The target is the DUF4367 domain-containing protein from Selenomonas, possibly a single domain of it.

Target sequence: MKIRIPDWVIYLVILFITVMTMRDTYFYISPQAKQFESTIVDAYMEIPYPTGTVITGPFEIRRKAEHRWLFYRCKSLLTPVELTAFYDNYFQTLGAQKTVSHQTRTQRPPHPRTIVSTSYTYHTEDCVYYISFYKGDVFWTNIFISIRAAADNRLR

Starting nanobody, numbered sequentially along the chain: QVQLVETGGGLVQAGGSLRLSCAASGNLSEFAAVGWYRQAPGKQRELVAAIGFYGGTYYADSVQGRFTISRDNAKNAVYLQMNSLTPEDTAVYFCNAKLLIAGPDPEDYRYWGQGTQVTVSS

Structure prediction before any mutation:
């Protein structure tokens, strides 16, 4: 019994790998991904924040395949309840749908710390906003905000 | 109260260059980000470029490699250098600044300039 891998089978395997690689590259640089990026940067420029709030870091864009996320951080002298009221009011004017989650996280030693956060996702026509409030130093509430385009709807 | 003034617009032939300037009445250190927007006749306003206080820049795909956003703290201004202009770049250009620290009024976080016309002839 003689088993050889014919040259045409080898060429088919190479072709398949090449096509799959080109597909992955296309999704990374696609016009759709670039439009998502434009949408989320514009949303960052538009989203407000209440008096007593300070933006504490840069906006960052995470890129993975065709997907794009923008995120940044704030601190506020407002409580999570007050911050929730502010963002609920803002997103109501955009006709947003809201979902709620609560998370408790424990940081590892040597300084274990229970982090309780309240997280909201606001779904607007253009974007999906994930906003998380958690306790900061003394009188501060830390805020984490992540934005993706609504059309950028993948496994999340 | 912050005021933004755009200058540097005008008429230019295709392939030419212009430098837009956005001068702020306050200190640039008050802004988390400054963005340049443009609006062509009959089209929606679009974000062209943005520069953050902490660093980081953004460019729309249509202008990447041709436009450069920068800031000059000594002159208290943000610039948009526009090279290799095409008729498709014809629009009114607006600068917009997002505050680092929210103002006393809930609507006092973002300010617009009046706009400057850029016209690129073929």
């Amino acid at each position: 019994m003689k088993i050889r891998i014919p040259d045409w089978v080898i060429y088919l395997v190479i072709l398949f790998i090449t096509v799959m690689t080109m597909r992955d590259t296309y999704f990374y640089i696609s016009p759709q991904a670039k439009q998502f990026e434009s949408t989320i940067v514009d949303a960052y420029m538009e989203i407000p924040y209440p008096t007593g709030t300070v933006i504490t870091g840069p906006f960052e864009i995470r890129r993975k395949a065709e997907h794009r996320w923008l995120f940044y951080r704030c601190k506020s002298l407002l409580t999570p309840v007050e911050l929730t009221a502010f963002y609920d009011n803002y997103f109501q004017t955009l006709g947003a749908q809201k979902t709620v989650s609560h998370q408790t996280r424990t940081q590892r030693p040597p300084h274990p710390r229970t982090i309780v956060s309240t997280s909201y996702t606001y779904h607007t026509e253009d974007c999906v906003y994930y906003i998380s409030f958690y306790k900061g130093d003394v009188f501060w509430t830390n805020i984490f905000i992540s934005i993706r385009a609504a059309a950028d709807n993948r496994l999340r | 109260q912050v005021q933004l003034v755009e200058t540097g617009g005008g008429l230019v032939q295709a392939g030419g260059s212009l430098r837009l300037s956005c001068a702020a009445s306050g200190n640039l250190s008050e802004f988390a980000a400054v963005g340049w927007y443009r609006q062509a006749p009959g089209k929606q306003r679009e974000l062209v470029a943005a520069i953050g206080f902490y660093g980081g820049t953004y460019y729309a795909d249509s202008v990447q490699g041709r436009f450069t956003i920068s800031r000059d703290n000594a002159k208290n201004a943000v610039y948009l250098q526009m090279n290799s202009l095409t008729p498709e770049d014809t629009a009114v250009y607006f600068c917009n600044a997002k505050l680092l620290i929210a103002g006393p009024d809930p609507e006092d976080y973002r300010y617009w300039g009046q706009g400057t016309q850029v016209t690129v002839s073929s």

All structures and effects on binding described here come from computation, and none has been measured.

## Design 1: Y54Q and L100R

Together, Y54Q in CDR2 and L100R in CDR3 are predicted to improve binding. Binder Y54 lies against target T56, G57 and P58. The smaller Q54 touches only P58, while the binder's neighboring F53 now meets G57 and P58.

At binder position 100, both residues pair backbone to backbone with target I55. Leucine also packs against I55, whereas arginine makes a further hydrogen bond to its backbone. Binder K98 loses contact with target Y49, and binder A102 loses its backbone bond with target T53. This comparison cannot divide the credit between the substitutions. Both are kept, and this design becomes the parent.

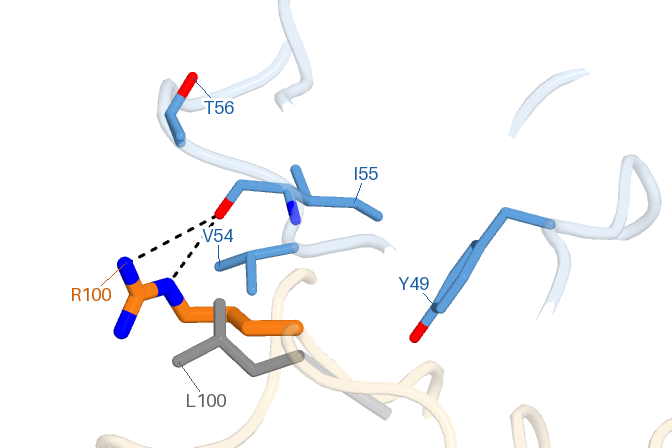
L100R near target Y49, V54, I55 and T56, with the old side chain in gray, the new one in orange and target residues in blue. Each close-up shows one of several predicted models, with close polar atoms joined by dashes; the text goes by what most predictions agree on, which may be fewer bonds.

## Design 2: G35H

G35H, in CDR1, is predicted to impair binding severely. The parent's glycine only grazes target M45, and with histidine the complex cannot be modelled with confidence. There may be too little room here for a ring, but there are no reliable new contacts to test that idea. The parent is unchanged.

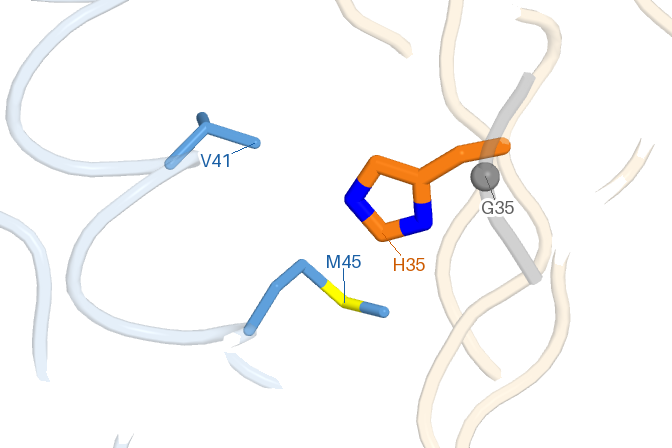
G35H beside target V41 and M45.

## Design 3: L99W

With L99W in CDR3, the modelled interaction gets weaker. Either residue hydrogen-bonds to target Y49 through its own backbone, so the large indole adds no contact. Binder A102 regains its bond with target T53, but framework residue Y37 loses its hydrogen bond to target D42. The extra bulk may shift how the nanobody sits. L99 stays.

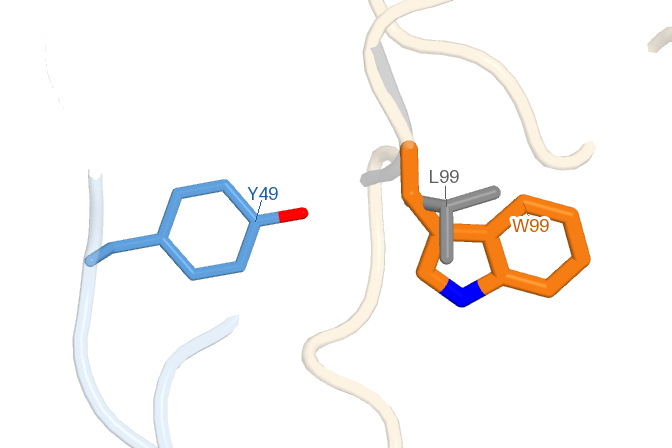
L99W next to target Y49.

## Design 4: A32V

The CDR1 substitution A32V makes the modelled interaction much weaker. Binder A32 rests against target I55, and the valine version yields no trustworthy arrangement of the two proteins. Valine adds just two methyl groups, but it branches close to the backbone and may crowd a spot that alanine already fills. Alanine is retained.

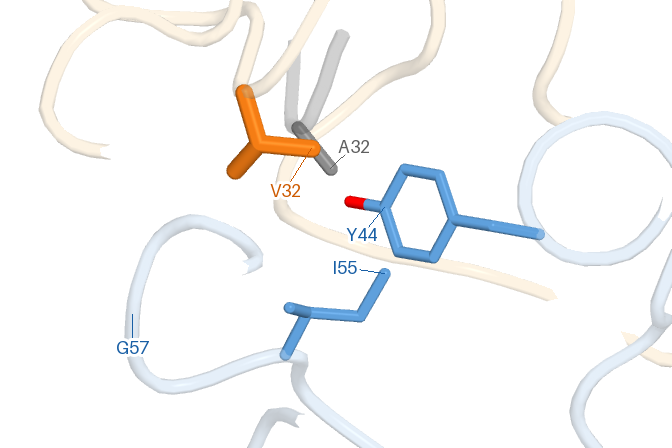
A32V among target Y44, I55 and G57.

## Design 5: Y109S

Y109S, in CDR3, is predicted to improve binding. The parent's tyrosine hydrogen-bonds to the backbone of target E46 and lies against target P48 and Y49. Serine keeps only the Y49 contact.

The gains appear elsewhere in CDR3: K98 packs against target Y49 again, A102 pairs with the backbone of target T53, and the P104 backbone bonds to target T51. Removing the ring plausibly lets the whole loop settle better, so a residue's own contacts can be a poor guide to its value. This design is the new parent.

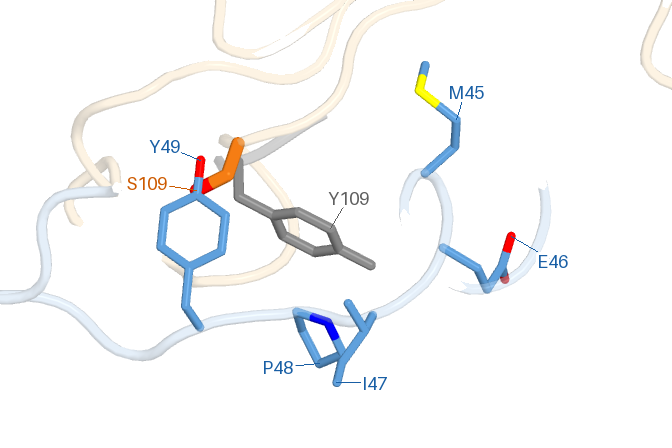
Y109S alongside target M45, E46, I47, P48 and Y49.

## Design 6: E107S

Predicted binding is essentially unchanged by E107S. Neither glutamate nor serine at this CDR3 position holds a lasting contact with the target, which probably explains why the charge is dispensable. The substitution is not carried forward.

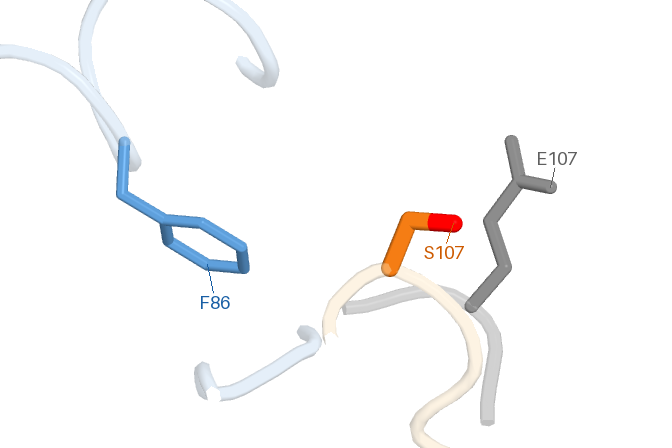
E107S near target F86, with the old binder superimposed on the new pose.

## Design 7: R100K and R110L

When R100K and R110L are combined in CDR3, the modelled interaction weakens sharply. Binder K100 preserves the backbone pairing with target I55 but lacks arginine's additional hydrogen bond. Binder R110 hydrogen-bonds to the backbone of target M45, packs against M45 and E46, and forms a salt bridge with E46. Leucine retains only the M45 packing.

Arginine's flat guanidinium group offers hydrogen-bond donors in several directions, which lysine imitates poorly and leucine cannot supply. Either substitution, or both, could account for the drop. The parent keeps both arginines.

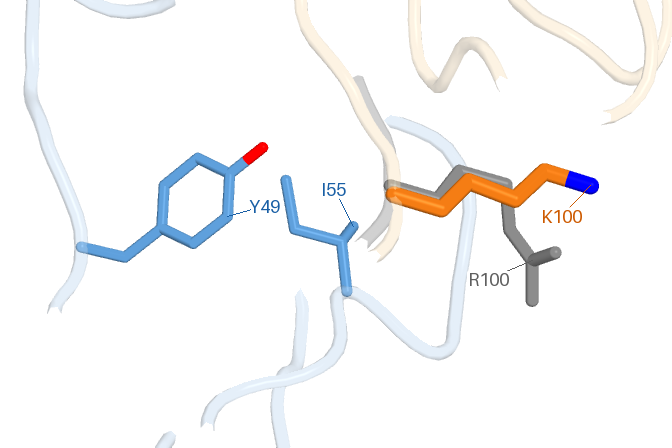
R100K beside target Y49 and I55.

## Design 8: R100L

On its own, the reversion R100L is predicted to impair binding greatly. Leucine maintains the backbone pairing with target I55 and packs against it, but gives up the extra hydrogen bond. Lysine lacks that bond too, which suggests that this exposed stretch of target backbone suits arginine in particular. It also suggests that L100R contributes to design 1, while leaving the role of Y54Q open. R100 remains.

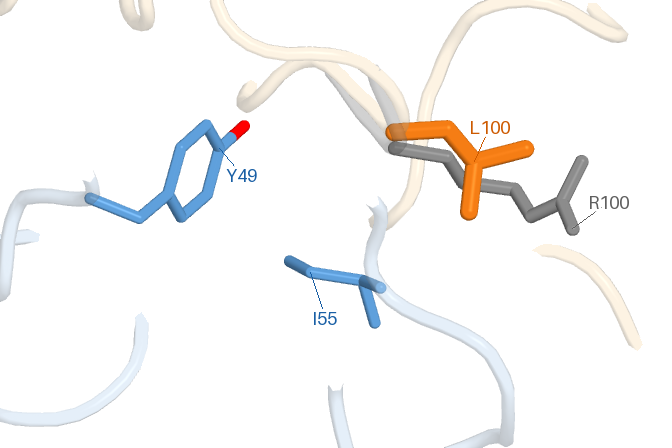
R100L beside target Y49 and I55.

## Design 9: L99Y

L99Y gives a weaker modelled interaction. The hydrogen bond from the binder's backbone to target Y49 persists, and the contacts offer no explanation for the decline. Since tryptophan also fares worse than leucine, a large aromatic side chain may suit this part of CDR3 poorly. The parent stands.

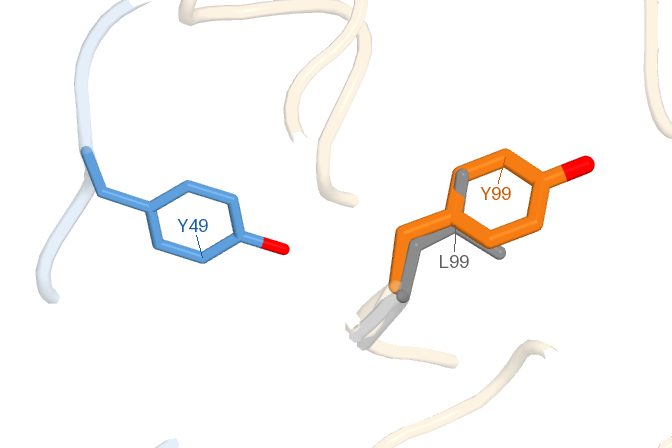
L99Y next to target Y49.

## Design 10: D105R

The charge reversal D105R leaves the modelled interaction about as strong as before. Aspartate and arginine alike merely brush target T51, so this CDR3 side chain seems too peripheral for its charge to matter. D105 is kept.

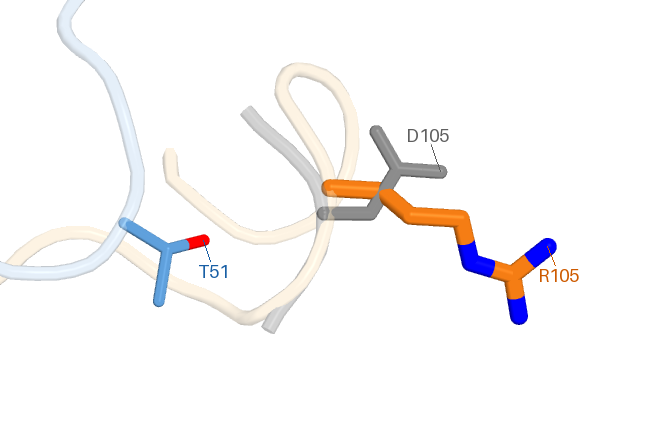
D105R near target T51.

## Design 11: Y58F

The modelled interaction gets stronger with Y58F in CDR2. Both rings lie against E37, S38 and V41 on a target helix. Phenylalanine gives up tyrosine's hydrogen bond to target S38, while binder A102 gains a contact with target T51.

A hydroxyl must shed water to enter an interface, and its new hydrogen bond does not always repay that cost. That may be the case here, with the ring doing the useful work. F58 joins the parent.

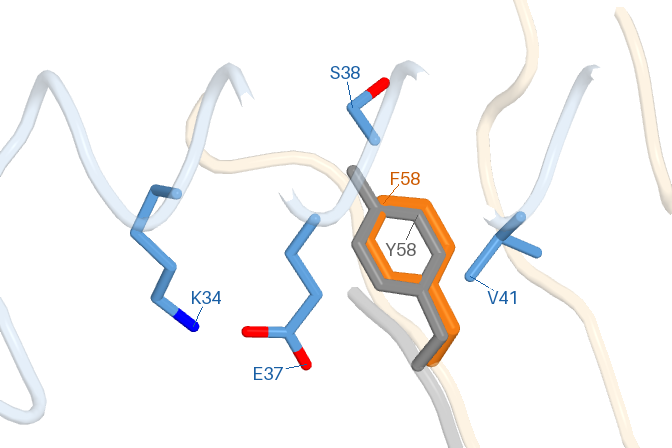
Y58F against target K34, E37, S38 and V41.

## Design 12: I51L

I51L, in CDR2, has little effect on predicted binding. Both isomers sit at the very edge of contact with target F59. Other contacts rearrange: binder F53 leaves target G57 and P58, binder Q54 picks up G57, and binder R100 swaps its extra hydrogen bond to target I55 for packing.

These changes apparently balance, which cautions against attributing all of arginine's advantage to that one bond. The parent retains I51.

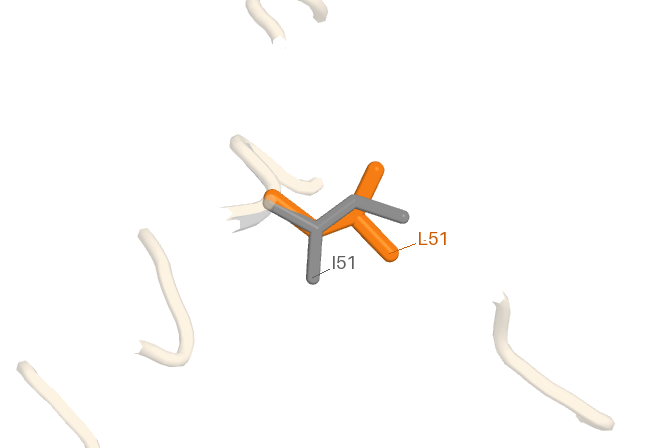
I51L, with no target residue close enough to be drawn.

## Design 13: F58Y and A102T

Pairing F58Y in CDR2 with A102T in CDR3 is predicted to impair binding. Tyrosine restores the hydrogen bond to target S38. Threonine touches target Y49 and T51 as alanine does, but loses the backbone pairing with target T53, and binder K98 loses its Y49 contact.

Design 11 already favors phenylalanine, so the reversion may explain some or all of the decline. The branched threonine may also disturb the loop, but it is not tested alone. Neither substitution is adopted.

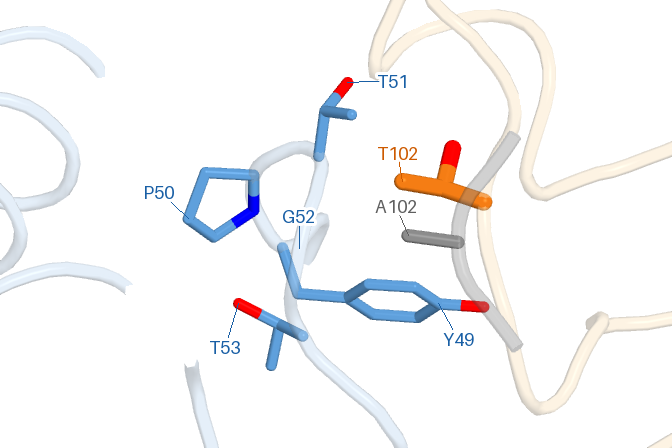
A102T beside target Y49, P50, T51, G52 and T53.

## Design 14: G56E

G56E, in CDR2, strengthens the modelled interaction. Glycine scarcely reaches target F59, whereas glutamate packs against target P58 and F59 and hydrogen-bonds to the F59 backbone. Binder F53 loses its own P58 contact.

Glutamate seems to serve twice over, with its methylene groups lying against the target loop and its carboxylate able to accept a bond from a backbone NH. This design becomes the parent.

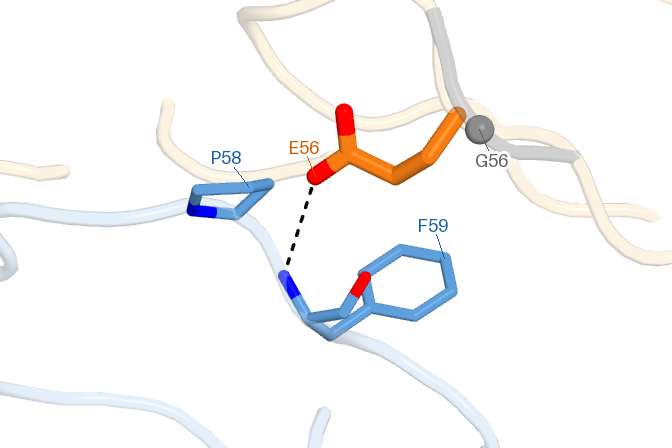
G56E against target P58 and F59.

## Design 15: N96S

With N96S at the base of CDR3, predicted binding stays about level. Both residues make only glancing contact with target M45. A salt bridge appears between binder R110 and target E46 but brings no evident net benefit. N96 stays.

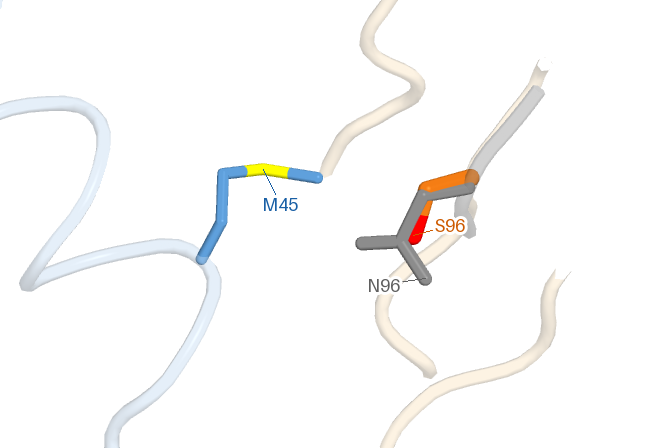
N96S near target M45.

## Design 16: E56D

E56D is predicted to impair binding. Aspartate still touches target F59, but loses the backbone hydrogen bond and the packing against target P58. The charge is the same and the side chain is one methylene shorter, so glutamate's advantage over both aspartate and glycine probably lies in its reach. The parent keeps E56.

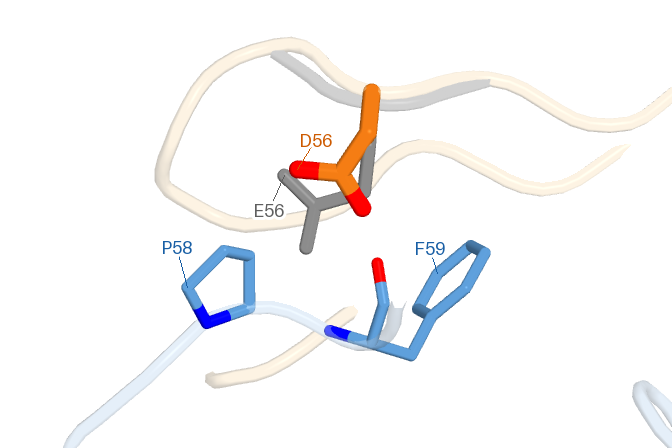
E56D against target P58 and F59.

## Design 17: G35E

The modelled interaction becomes far weaker with G35E in CDR1. Glutamate packs against target M45 but brings its negative charge close to target D42. Binder R110 gains a salt bridge with target E46 while losing its packing there, and binder A102 loses contact with target T51.

Charge repulsion probably contributes. Histidine also fares badly, however, so the shared explanation may be a lack of space for a sizeable side chain. G35 is retained.

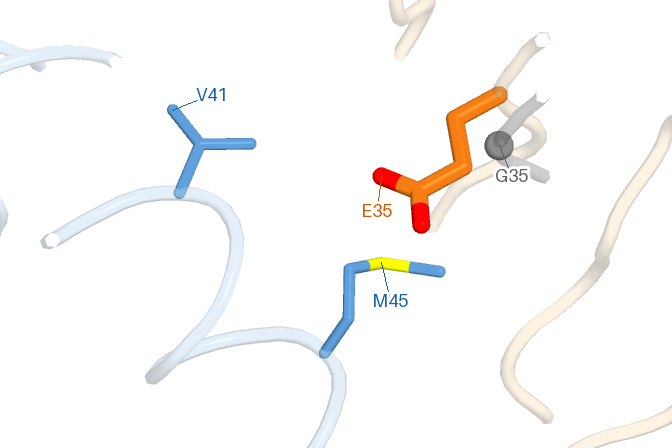
G35E beside target V41 and M45.

## The resulting nanobody

Design 14 is the best overall, carrying Y54Q, G56E, Y58F, L100R and Y109S. Its interface is modelled with confidence, and it is predicted to bind far better than the starting nanobody.

Final sequence: QVQLVETGGGLVQAGGSLRLSCAASGNLSEFAAVGWYRQAPGKQRELVAAIGFQGETFYADSVQGRFTISRDNAKNAVYLQMNSLTPEDTAVYFCNAKLRIAGPDPEDSRYWGQGTQVTVSS

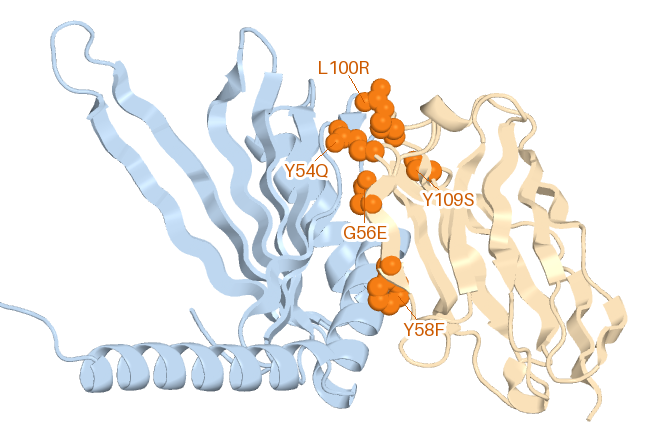
The whole final complex, with the target in pale blue, the binder in pale orange and the side chains that differ from the start as orange spheres.

## What the target wants from a binder

The predictions favor a CDR3 that follows the target from Y44 to I55, largely through hydrogen bonds involving backbone atoms. Binder K98 and R110 bond to the backbone of target Y44, M45 and I47, while binder L99, R100, A102, G103 and P104 use their own backbones to engage target Y49, T51, T53 and I55. Arginine is preferred at binder position 100, leucine over large aromatics at 99, and a small serine over tyrosine at 109.

Against the target helix, the models favor phenylalanine at binder position 58, with framework L47 packing on target V41 and Y37 bonding to target D42. At target P58 and F59, they favor a side chain with glutamate's reach at binder position 56. The tested changes at binder positions 51, 96, 105 and 107 make little predicted difference.

The predictions argue against enlarging binder A32 or G35, placing an acid near target D42, shortening binder E56, or giving up the two CDR3 arginines, although R110 is never changed alone.